# Binder substitutions against a phage head-to-tail stopper

The target is a head-to-tail stopper protein from an unclassified member of the Caudoviricetes.

Target sequence: MNVKTKTSKRSEHIEAVRDVRSFDGGTVWADTYPNGLRVTLGDLPPQWSKELSVVDGPLYVVFSYRTPIAWRTHDRIVIPPVKYSATTTRHQNIVKEAWSL

Starting binder, a nanobody numbered sequentially along the chain: QVQLVQSGGGLVQAGGSLRLSCAASVRLSSLRSVGWYRQAPGKQRELVADIFRSGNIDYADSGKGRFTISRDNAKNTVYLQMNRLKPEDTAVYYCHAILRGGIVGEAWGQGTQVTVSS

Here is the predicted structure of the unmutated complex.
Amino acid sequence: MNVKTKTSKRSEHIEAVRDVRSFDGGTVWADTYPNGLRVTLGDLPPQWSKELSVVDGPLYVVFSYRTPIAWRTHDRIVIPPVKYSATTTRHQNIVKEAWSL
Amino acid sequence: QVQLVQSGGGLVQAGGSLRLSCAASVRLSSLRSVGWYRQAPGKQRELVADIFRSGNIDYADSGKGRFTISRDNAKNTVYLQMNRLKPEDTAVYYCHAILRGGIVGEAWGQGTQVTVSS
Repeated sequence: MNVKTKTSKRSEHIEAVRDVRSFDGGTVWADTYPNGLRVTLGDLPPQWSKELSVVDGPLYVVFSYRTPIAWRTHDRIVIPPVKYSATTTRHQNIVKEAWSL
Repeated sequence: QVQLVQSGGGLVQAGGSLRLSCAASVRLSSLRSVGWYRQAPGKQRELVADIFRSGNIDYADSGKGRFTISRDNAKNTVYLQMNRLKPEDTAVYYCHAILRGGIVGEAWGQGTQVTVSS
């Protein structure tokens, strides 16, 4: 029996991130914002919070819990190399796989 | 747009309990998460607890085991039950919500003072 849990949900999340689609996966989720000032910063370290906050224009942001762990603008992808928890590492790996990084 | 109205708080003796409430002007299911931050004088605002639309909960270490976040979807209200309060818990507590749709990414309540006396 295929249990639609982490593996099948993980594949759905990877597909959503690959397609730059908003989704709600519980503690991993993504949405679009009109600029970086609209994005909650969570536990993002200050250097990355500053980089995100100054984004001037639409962006797609992937979150683990309340923390933006990756974002994509029209011309760049940012995945801060910050370690948080094992769960967040799994979420970061979803994004890396989706964008072949 | 989204308003978060807080109630509860006040002065309590160490070891006591308080329950904070945060009523949203919209259905809780339209929010991605609702939670609580606190800020003590001279300190940075810090997460206390957060409940996601899915029901997943995240607690900060400072209140883990003593604080419980819960919600009542019928009343559009999120609660923070704080037990075994310590003077170190003295702070202004803020309700916080992450919005859907991204136009305004977050909303904050007005803040409520919690003071724990020794």

The structures are computed, and so is every verdict on binding, which rests on how a structure prediction model rates the interface; nothing here is measured.

## Candidate 1: p.Arg32Glu with p.Val104Glu

Judged against the incumbent, here the starting binder, p.Arg32Glu with p.Val104Glu is predicted to confer greatly diminished binding to the target. The incumbent stays. Its Arg32, in CDR1, forms salt bridges with the target's Asp24 and Asp31 and packs against Trp29. Val104, in CDR3, only grazes the target's Arg38. The variant has no reliable predicted placement, so its new contacts are unknown. Glutamate at 32 would probably set negative charge against two aspartates, but the pair is not separated.

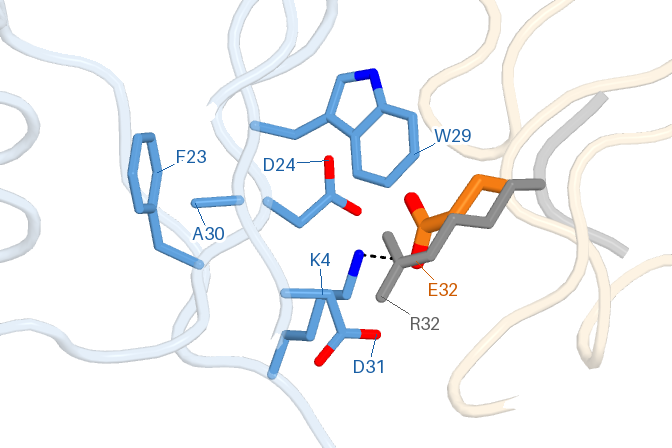
Close-up of p.Arg32Glu, with the old side chain gray, the new one orange and target residues including Asp24, Trp29 and Asp31 blue. These views use one predicted model apiece and draw its polar contacts as dashes; the discussion ignores those that don't recur across predictions.

## Candidate 2: p.Phe52Leu with p.Gly101Pro

Mutation: p.Phe52Leu with p.Gly101Pro | predicted binding call: far weaker than the incumbent. Neither substitution is kept. In the incumbent, Phe52 in CDR2 lays its aromatic ring against the target's Tyr65, while Gly101 in CDR3 uses its own backbone to hydrogen-bond Asp31. The model cannot settle how the variant sits. Leucine gives up the aromatic ring, and proline's rigid backbone may disturb the bond to Asp31; which matters more is unresolved.

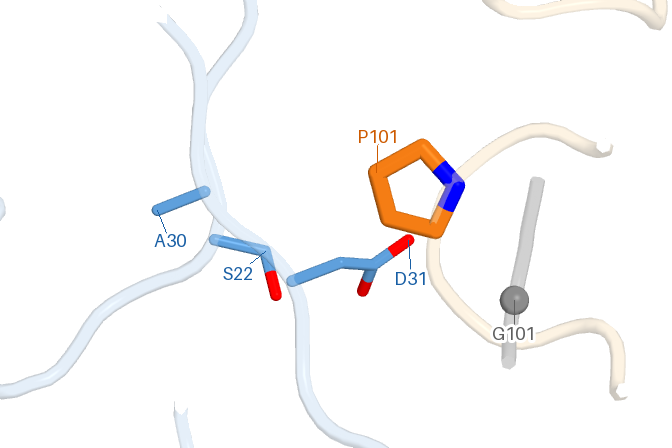
Close-up of p.Gly101Pro, laid onto the earlier design's pose, near the target's Ser22, Ala30 and Asp31.

## Candidate 3: p.Arg32Leu with p.Val34Met

With p.Arg32Leu and p.Val34Met in place, the binder appears to underperform the incumbent by a wide margin, according to the prediction. The incumbent is retained. Position 32 again starts as the arginine that bridges to the target's Asp24 and Asp31 and rests on Trp29. Val34, also in CDR1, makes only marginal contact with Arg66. No trustworthy pose emerges for the variant. Leucine is apolar and cannot form salt bridges, but this pairing does not show whether that loss, the methionine or both lie behind the drop.

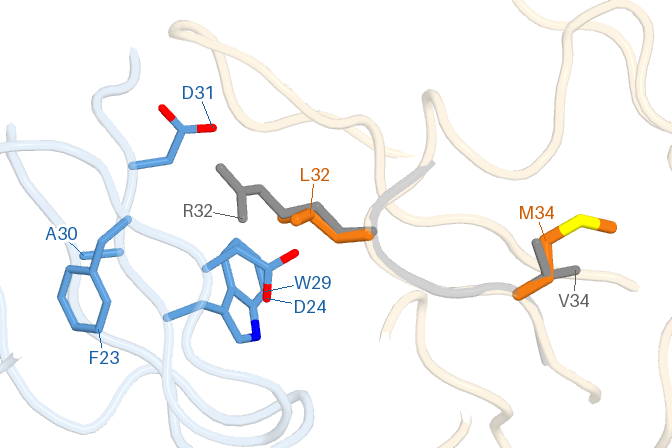
Close-up of p.Arg32Leu and p.Val34Met, laid onto the earlier design's pose, near the target's Asp24, Trp29 and Asp31.

## Candidate 4: p.Asn56Ser, p.Asp58Ile and p.Gly101Ile

Judged against the incumbent, the trio p.Asn56Ser, p.Asp58Ile and p.Gly101Ile is predicted to confer much poorer binding to the target, and it is set aside. Two of the positions lie in CDR2: Asn56 packs against the target's Thr27, and Asp58 against Tyr65. The third, Gly101 in CDR3, supplies the backbone hydrogen bond to Asp31. The variant's contacts cannot be read with confidence. Isoleucine adds bulk at 101 and removes a charge at 58, either of which could hurt, but no single change can be blamed.

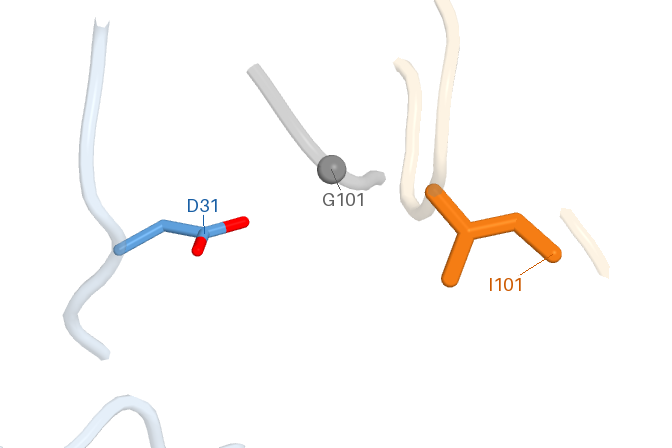
Close-up of p.Gly101Ile beside the target's Asp31.

## Candidate 5: p.Asp50Ser

Mutation: p.Asp50Ser | predicted binding call: far weaker than the incumbent. Aspartate therefore stays at 50. This CDR2 residue packs against the target's Arg66 and forms a salt bridge with it. The model offers no dependable pose for the serine variant. Because this substitution stands alone, the verdict belongs to position 50. Serine is small and neutral, so the likely cost is the loss of a negative charge facing Arg66.

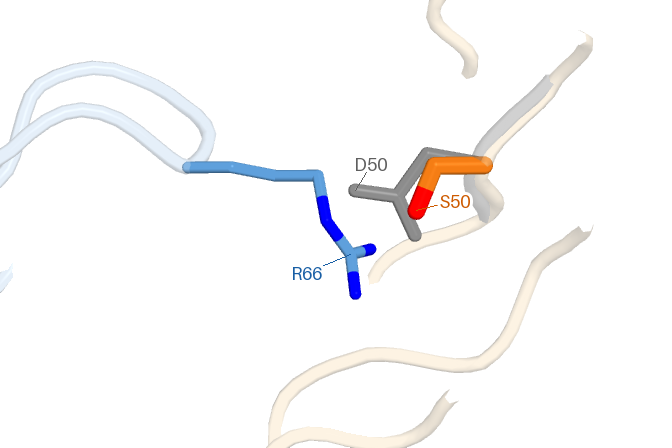
Close-up of p.Asp50Ser, laid onto the earlier design's pose, beside the target's Arg66.

## Candidate 6: p.Arg32Lys with p.Gly102Glu

With p.Arg32Lys and p.Gly102Glu in place, the binder appears to underperform the incumbent, a plain rather than large predicted drop. The incumbent carries on. Arg32 holds its salt bridges to the target's Asp24 and Asp31, and Gly102 in CDR3 skims the stretch from Asp31 to Pro34. The variant's placement is uncertain. Lysine keeps the positive charge, whereas glutamate brings negative charge close to Asp31, a plausible source of repulsion. The two effects remain entangled.

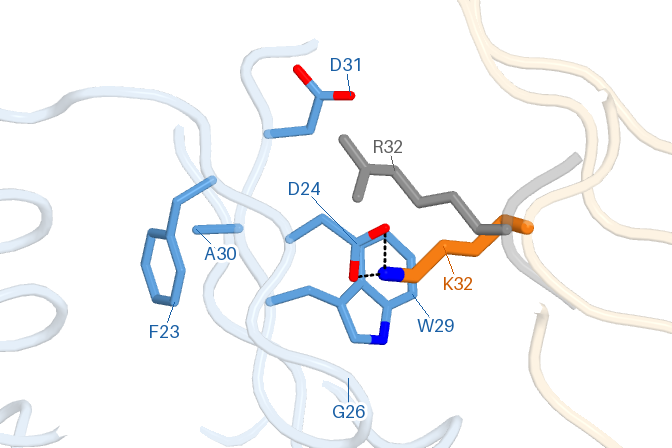
Close-up of p.Arg32Lys near the target's Phe23, Asp24, Trp29 and Asp31.

## Candidate 7: p.Phe52Asn with p.Gly102Asp

Judged against the incumbent, p.Phe52Asn with p.Gly102Asp is predicted to confer greatly diminished binding to the target. Neither change is adopted. Phe52 packs on the target's Tyr65, and Gly102 lies lightly along Asp31 to Pro34. How the variant would engage the target is not resolved. Asparagine replaces an aromatic ring with a small polar group, and aspartate adds negative charge near Asp31. Both are reasonable suspects, and neither is isolated.

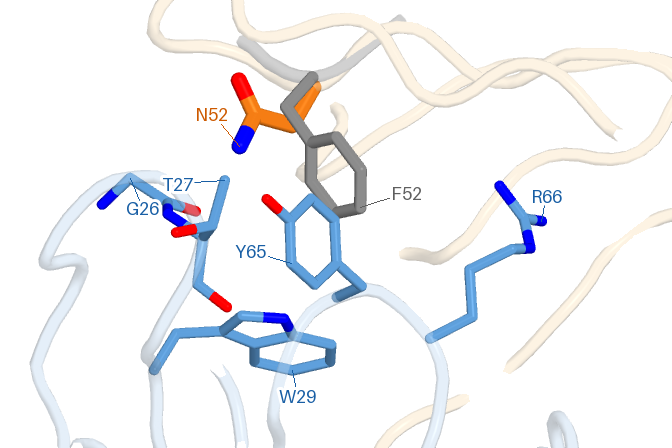
Close-up of p.Phe52Asn, laid onto the earlier design's pose, near the target's Thr27, Trp29, Tyr65 and Arg66.

## Candidate 8: p.Asn56Asp

Mutation: p.Asn56Asp | predicted binding call: improved relative to the incumbent. This variant becomes the new incumbent. At position 56 in CDR2, asparagine and aspartate both pack against the target's Thr27, so the local contact looks the same. Elsewhere, Arg32 gains a side-chain hydrogen bond to the backbone of Phe23, and Ile103 in CDR3 now packs on Pro34. The substitution is tested alone, so it accounts for the predicted gain, but the contacts do not clearly explain how.

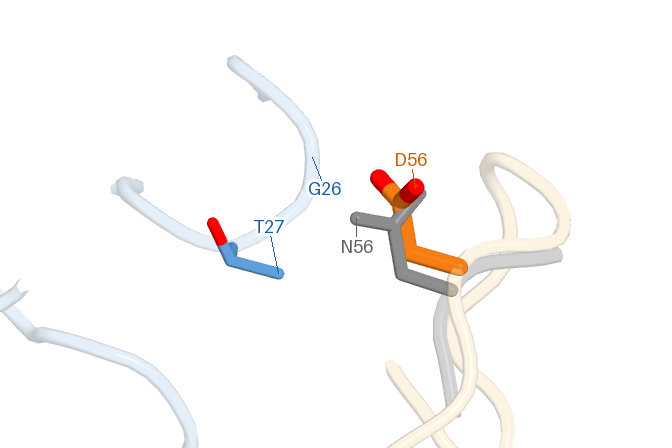
Close-up of p.Asn56Asp beside the target's Gly26 and Thr27.

## Candidate 9: p.Arg32Ile, p.Ser54Ala and p.Val104Gln

With p.Arg32Ile, p.Ser54Ala and p.Val104Gln in place, the binder appears to outbind the incumbent in the model's estimate. All three are carried forward. Ile32 gives up the salt bridge to the target's Asp31 and the bond to Phe23's backbone, but packs on Asp24 and Trp29. Ala54 in CDR2 loses a light touch on Gly26, while Gln104 gains one on Arg38.

Other CDR3 residues shift too. Arg100 picks up a salt bridge with Asp24, and Glu106 packs on Val39 and hydrogen-bonds the backbone of Thr40. Arg100 may compensate for the charge lost at 32, though the trio shares any credit.

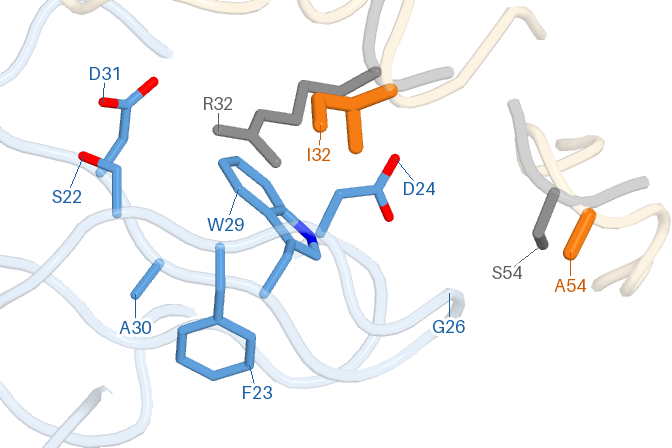
Close-up of p.Arg32Ile and p.Ser54Ala near the target's Phe23, Asp24, Gly26, Trp29 and Asp31.

## Candidate 10: p.Asp50Gln

Judged against the incumbent, p.Asp50Gln is predicted to confer greatly diminished binding to the target, so aspartate is kept. In the incumbent, Asp50 forms its salt bridge with the target's Arg66. The glutamine variant has no pose that can be trusted. Glutamine is polar but uncharged, so it cannot restore that salt bridge. As the only substitution, it suggests that polarity without negative charge is not enough at this position.

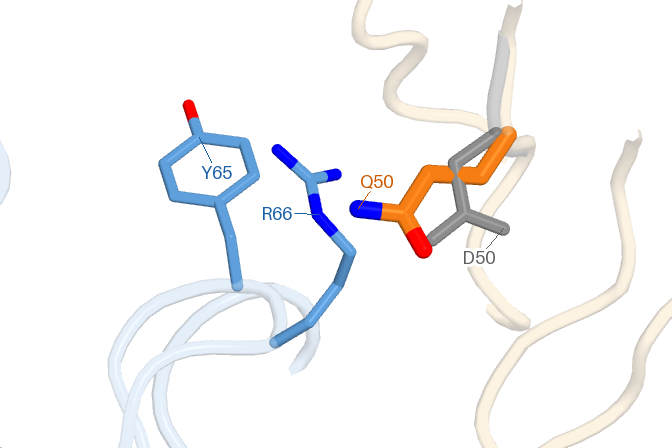
Close-up of p.Asp50Gln, laid onto the earlier design's pose, near the target's Tyr65 and Arg66.

## Candidate 11: p.Asp58Arg

Mutation: p.Asp58Arg | predicted binding call: far weaker than the incumbent. The substitution is dropped. Asp58 in CDR2 packs on the target's Tyr65 and, in this incumbent, also forms a salt bridge with Arg66. Arg58 still packs on Tyr65, but now places like charge close to Arg66. Ser33 in CDR1 gains a hydrogen bond to Arg66, evidently too little to compensate. Replacing attraction with repulsion is the likeliest reason.

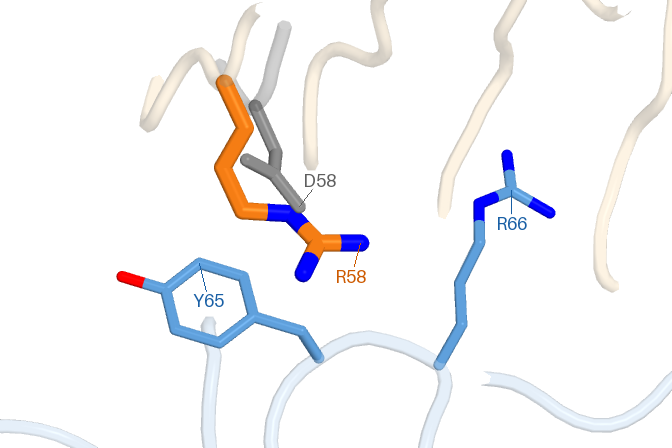
Close-up of p.Asp58Arg near the target's Tyr65 and Arg66.

## Candidate 12: p.Gln104Asp with p.Gly105Trp

With p.Gln104Asp and p.Gly105Trp in place, the binder appears to underperform the incumbent, and the predicted loss is plain. Both are discarded. In CDR3, Gln104 only brushes the target's Arg38, and Asp104 makes no steady contact. Gly105 starts with faint contact to Arg38 and Val39; Trp105 packs on Tyr33, Leu37 and Leu41.

Asp50 also gains packing on Arg66, but Glu106 loses its packing on Val39 and its bond to Thr40's backbone. Tryptophan's bulk may disturb Glu106, although the pair leaves this open.

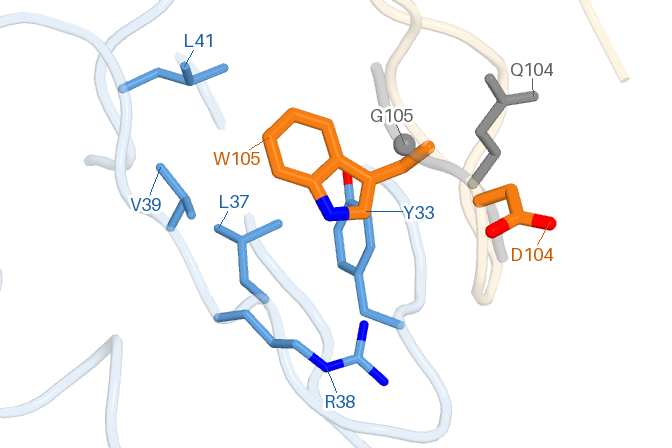
Close-up of p.Gly105Trp and p.Gln104Asp near the target's Tyr33, Leu37, Arg38, Val39 and Leu41.

## Candidate 13: p.Arg53Gln with p.Asp56Gly

Judged against the incumbent, p.Arg53Gln with p.Asp56Gly is predicted to confer far poorer binding to the target, and the incumbent remains in place. Both positions are in CDR2. Arg53 packs on the target's Asp24 and forms a salt bridge with it, while Asp56 packs on Thr27. The variant cannot be placed confidently. Glutamine lacks arginine's charge, and glycine has no side chain to reach Thr27. Both losses look unfavorable, but their shares are unknown.

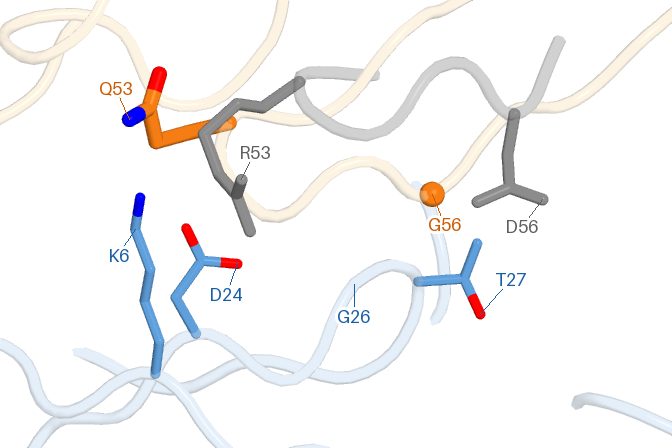
Close-up of p.Arg53Gln and p.Asp56Gly near the target's Lys6, Asp24, Gly26 and Thr27.

## Candidate 14: p.Phe52Thr, p.Arg100Val and p.Ile103Val

Mutation: p.Phe52Thr, p.Arg100Val and p.Ile103Val | predicted binding call: far weaker than the incumbent. None is retained. Phe52 packs on the target's Tyr65, Arg100 packs on and salt-bridges Asp24, and Ile103 lies loosely against Pro34 and Arg38. The variant's interface is left undefined. Losing an aromatic ring and a positive charge together is a plausible cause; trimming Ile103 to valine is a milder change. The trial cannot divide the blame.

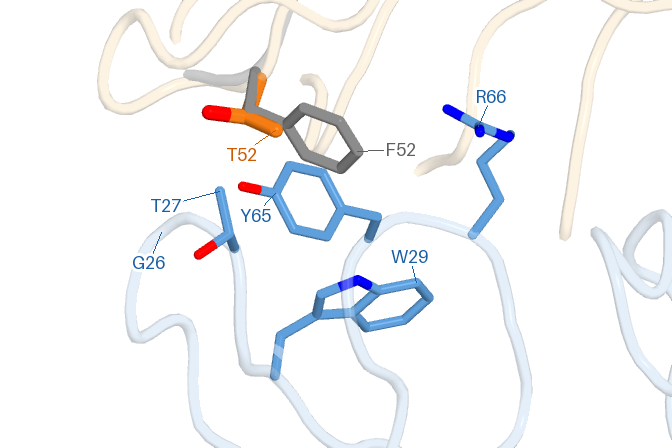
Close-up of p.Phe52Thr, laid onto the earlier design's pose, near the target's Thr27, Trp29, Tyr65 and Arg66.

## Candidate 15: p.Asp58Asn, p.Ile98Ala and p.Ile103Val

With p.Asp58Asn, p.Ile98Ala and p.Ile103Val in place, the binder appears to underperform the incumbent heavily, as modelled. The incumbent is unchanged. Asp58 packs on the target's Tyr65 and salt-bridges Arg66. Ile98 in CDR3 packs on Trp29 and Arg66, and Ile103 has slight contact with Pro34 and Arg38. The prediction gives no firm pose. Asparagine removes a charge and alanine removes apolar bulk, so either could weaken the interface around Arg66.

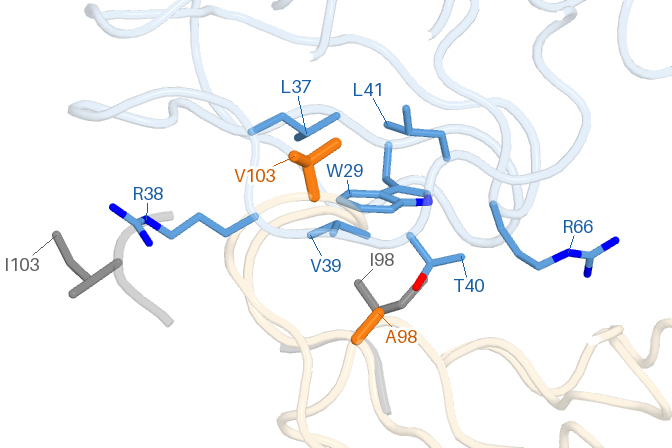
Close-up of p.Ile98Ala and p.Ile103Val, laid onto the earlier design's pose, near the target's Trp29, Arg38, Thr40 and Arg66.

## Candidate 16: p.Ala54Leu with p.Gly105Arg

Judged against the incumbent, p.Ala54Leu with p.Gly105Arg is predicted to confer improved binding to the target. The pair is carried forward as the new incumbent. Leu54 packs on the target's Gly26, where Ala54 has no steady contact. Arg105 replaces a faint touch with a salt bridge to Asp31, a side-chain hydrogen bond to Thr32's backbone, and packing on Tyr33 and Val39.

Phe52 also reaches Thr27, and Arg53 bonds to Asp24's backbone. Arg100 gains packing on Phe23 but loses its salt bridge with Asp24. Arginine's charge opposite Asp31 probably helps, but Leu54 may contribute.

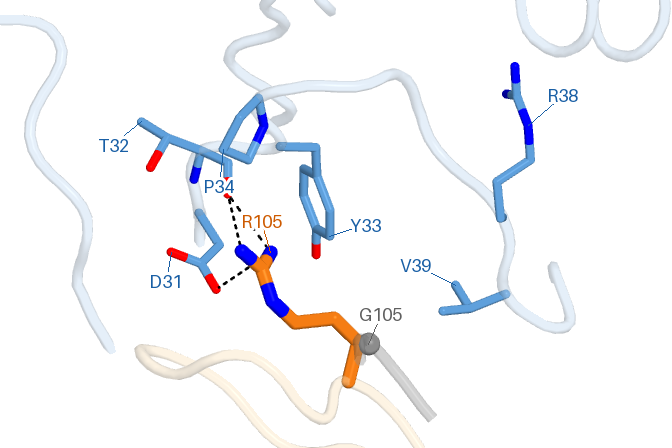
Close-up of p.Gly105Arg near the target's Asp31, Thr32, Tyr33 and Val39.

## Candidate 17: p.Arg100Tyr

Mutation: p.Arg100Tyr | predicted binding call: weakened relative to the incumbent. Arginine stays. In CDR3, Arg100 packs on the target's Phe23, Trp29 and Asp31. Tyr100 keeps all of these and adds Ser22 and Asp24, so the contacts alone do not explain the drop. One possible reason is that tyrosine lacks the positive charge that suits a neighborhood containing Asp24 and Asp31.

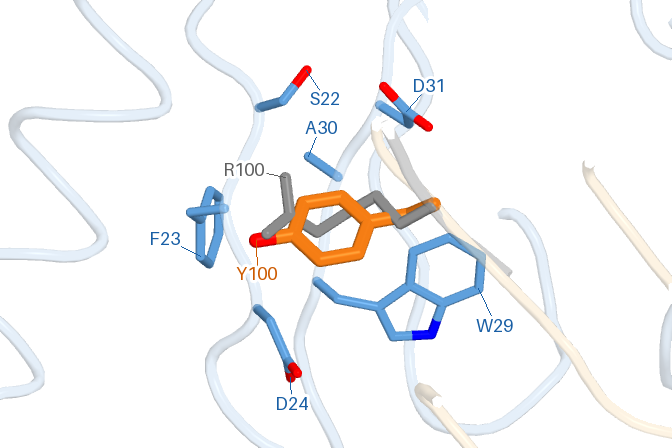
Close-up of p.Arg100Tyr near the target's Ser22, Phe23, Asp24, Trp29 and Asp31.

## Candidate 18: p.Gly35Leu, p.Leu54Tyr and p.Arg100Gly

With p.Gly35Leu, p.Leu54Tyr and p.Arg100Gly in place, the binder appears to underperform the incumbent by a large predicted margin. All three are rejected. Gly35 in CDR1 has no steady target contact, Leu54 packs on the target's Gly26, and Arg100 packs on Phe23, Trp29 and Asp31. The variant's arrangement is not credible enough to interpret. Glycine strips away Arg100's side chain, a likely loss, but the other substitutions may matter as well.

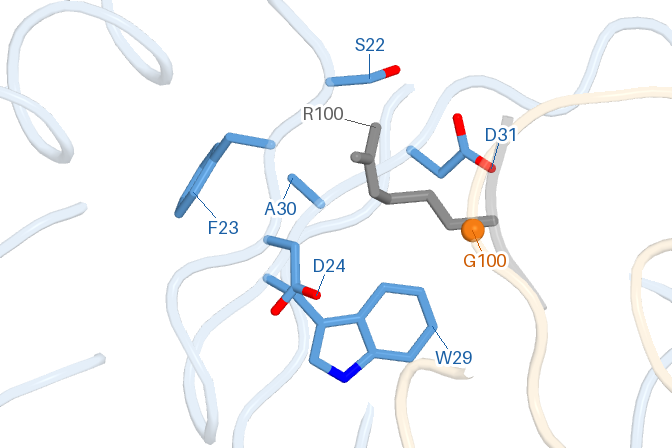
Close-up of p.Arg100Gly, laid onto the earlier design's pose, near the target's Phe23, Asp24, Trp29 and Asp31.

## Candidate 19: p.Arg105Gly

Judged against the incumbent, p.Arg105Gly is predicted to confer diminished binding to the target, so Arg105 is kept. Glycine retains only a faint touch on the target's Val39, losing the salt bridge to Asp31, the bond to Thr32's backbone and the packing on Tyr33.

Tyr37 and Leu47, both framework residues, lose packing on Thr40 and Arg66 respectively, and Arg53 loses its bond to Asp24's backbone. Ser33 gains a hydrogen bond to Arg66. With Leu54 still present, this single reversal supports a real role for Arg105 in the model, most simply through its charge and reach.

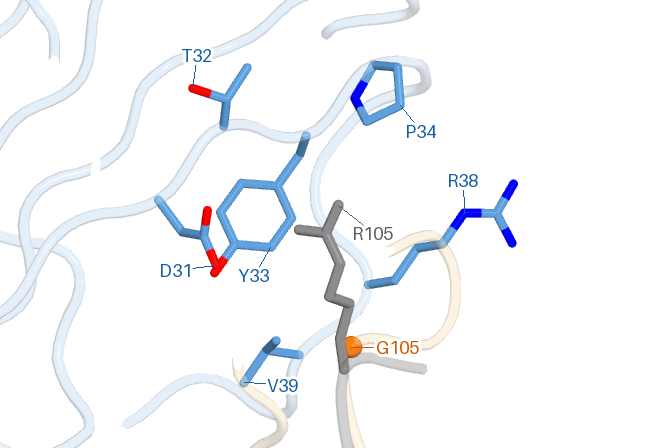
Close-up of p.Arg105Gly near the target's Asp31, Thr32, Tyr33 and Val39.

## The design after the last candidate

The best design overall is the incumbent from candidate 16. Relative to the start it carries p.Arg32Ile, p.Ser54Leu, p.Asn56Asp, p.Val104Gln and p.Gly105Arg, and it is predicted to bind far better than the starting binder.

Final binder sequence: QVQLVQSGGGLVQAGGSLRLSCAASVRLSSLISVGWYRQAPGKQRELVADIFRLGDIDYADSGKGRFTISRDNAKNTVYLQMNRLKPEDTAVYYCHAILRGGIQREAWGQGTQVTVSS

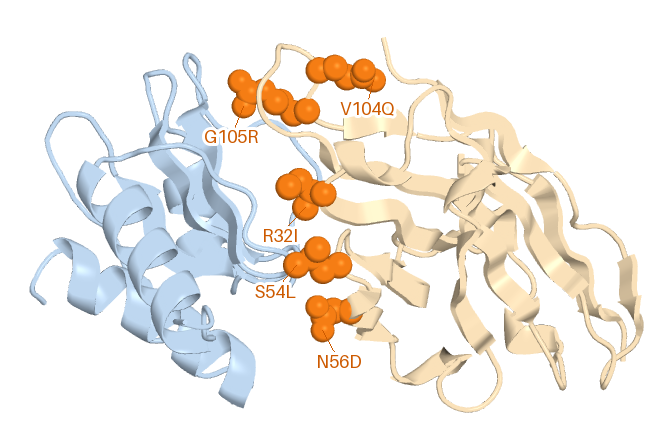
The whole final complex, with the target pale blue, the binder pale orange and the side chains that differ from the start shown as orange spheres.

## What this target wants from a binder

The predictions favor matching charge to the target's own. Its Arg66 calls for acid: Asp50 is the clearest case, since serine and glutamine each score far worse alone. At 58, arginine alone is also strongly disfavored; asparagine and isoleucine appear only in poor combinations, so the need for aspartate there is less certain.

The target's Asp24 and Asp31 favor positive charge from CDR2 and CDR3. Arg105 has the best support, because reverting it alone weakens the prediction. Arg100 is preferred to tyrosine in a direct comparison, and Arg53 looks worth keeping, though it was changed only alongside Asp56. Acidic residues at 102 appear only in weaker combinations and are best avoided.

Apolar and aromatic contacts complete the surface. Phe52 against Tyr65 and Ile98 against Trp29 and Arg66 look valuable, but neither was altered alone. Leu54 packs on Gly26, with its separate benefit untested. Gly101 is best left alone, given its backbone bond to Asp31 and the poor combinations containing proline or isoleucine.

Two positions call for caution. Aspartate at 56 is favored over asparagine, without a clear contact to explain it. At 32, isoleucine belongs to the best design, yet leucine, lysine and glutamate all appear in weaker combinations, so no simple rule holds. Finally, bulk is no substitute for fit: tryptophan at 105 and tyrosine at 100 both gain packing, yet the candidates carrying them are predicted to bind less well.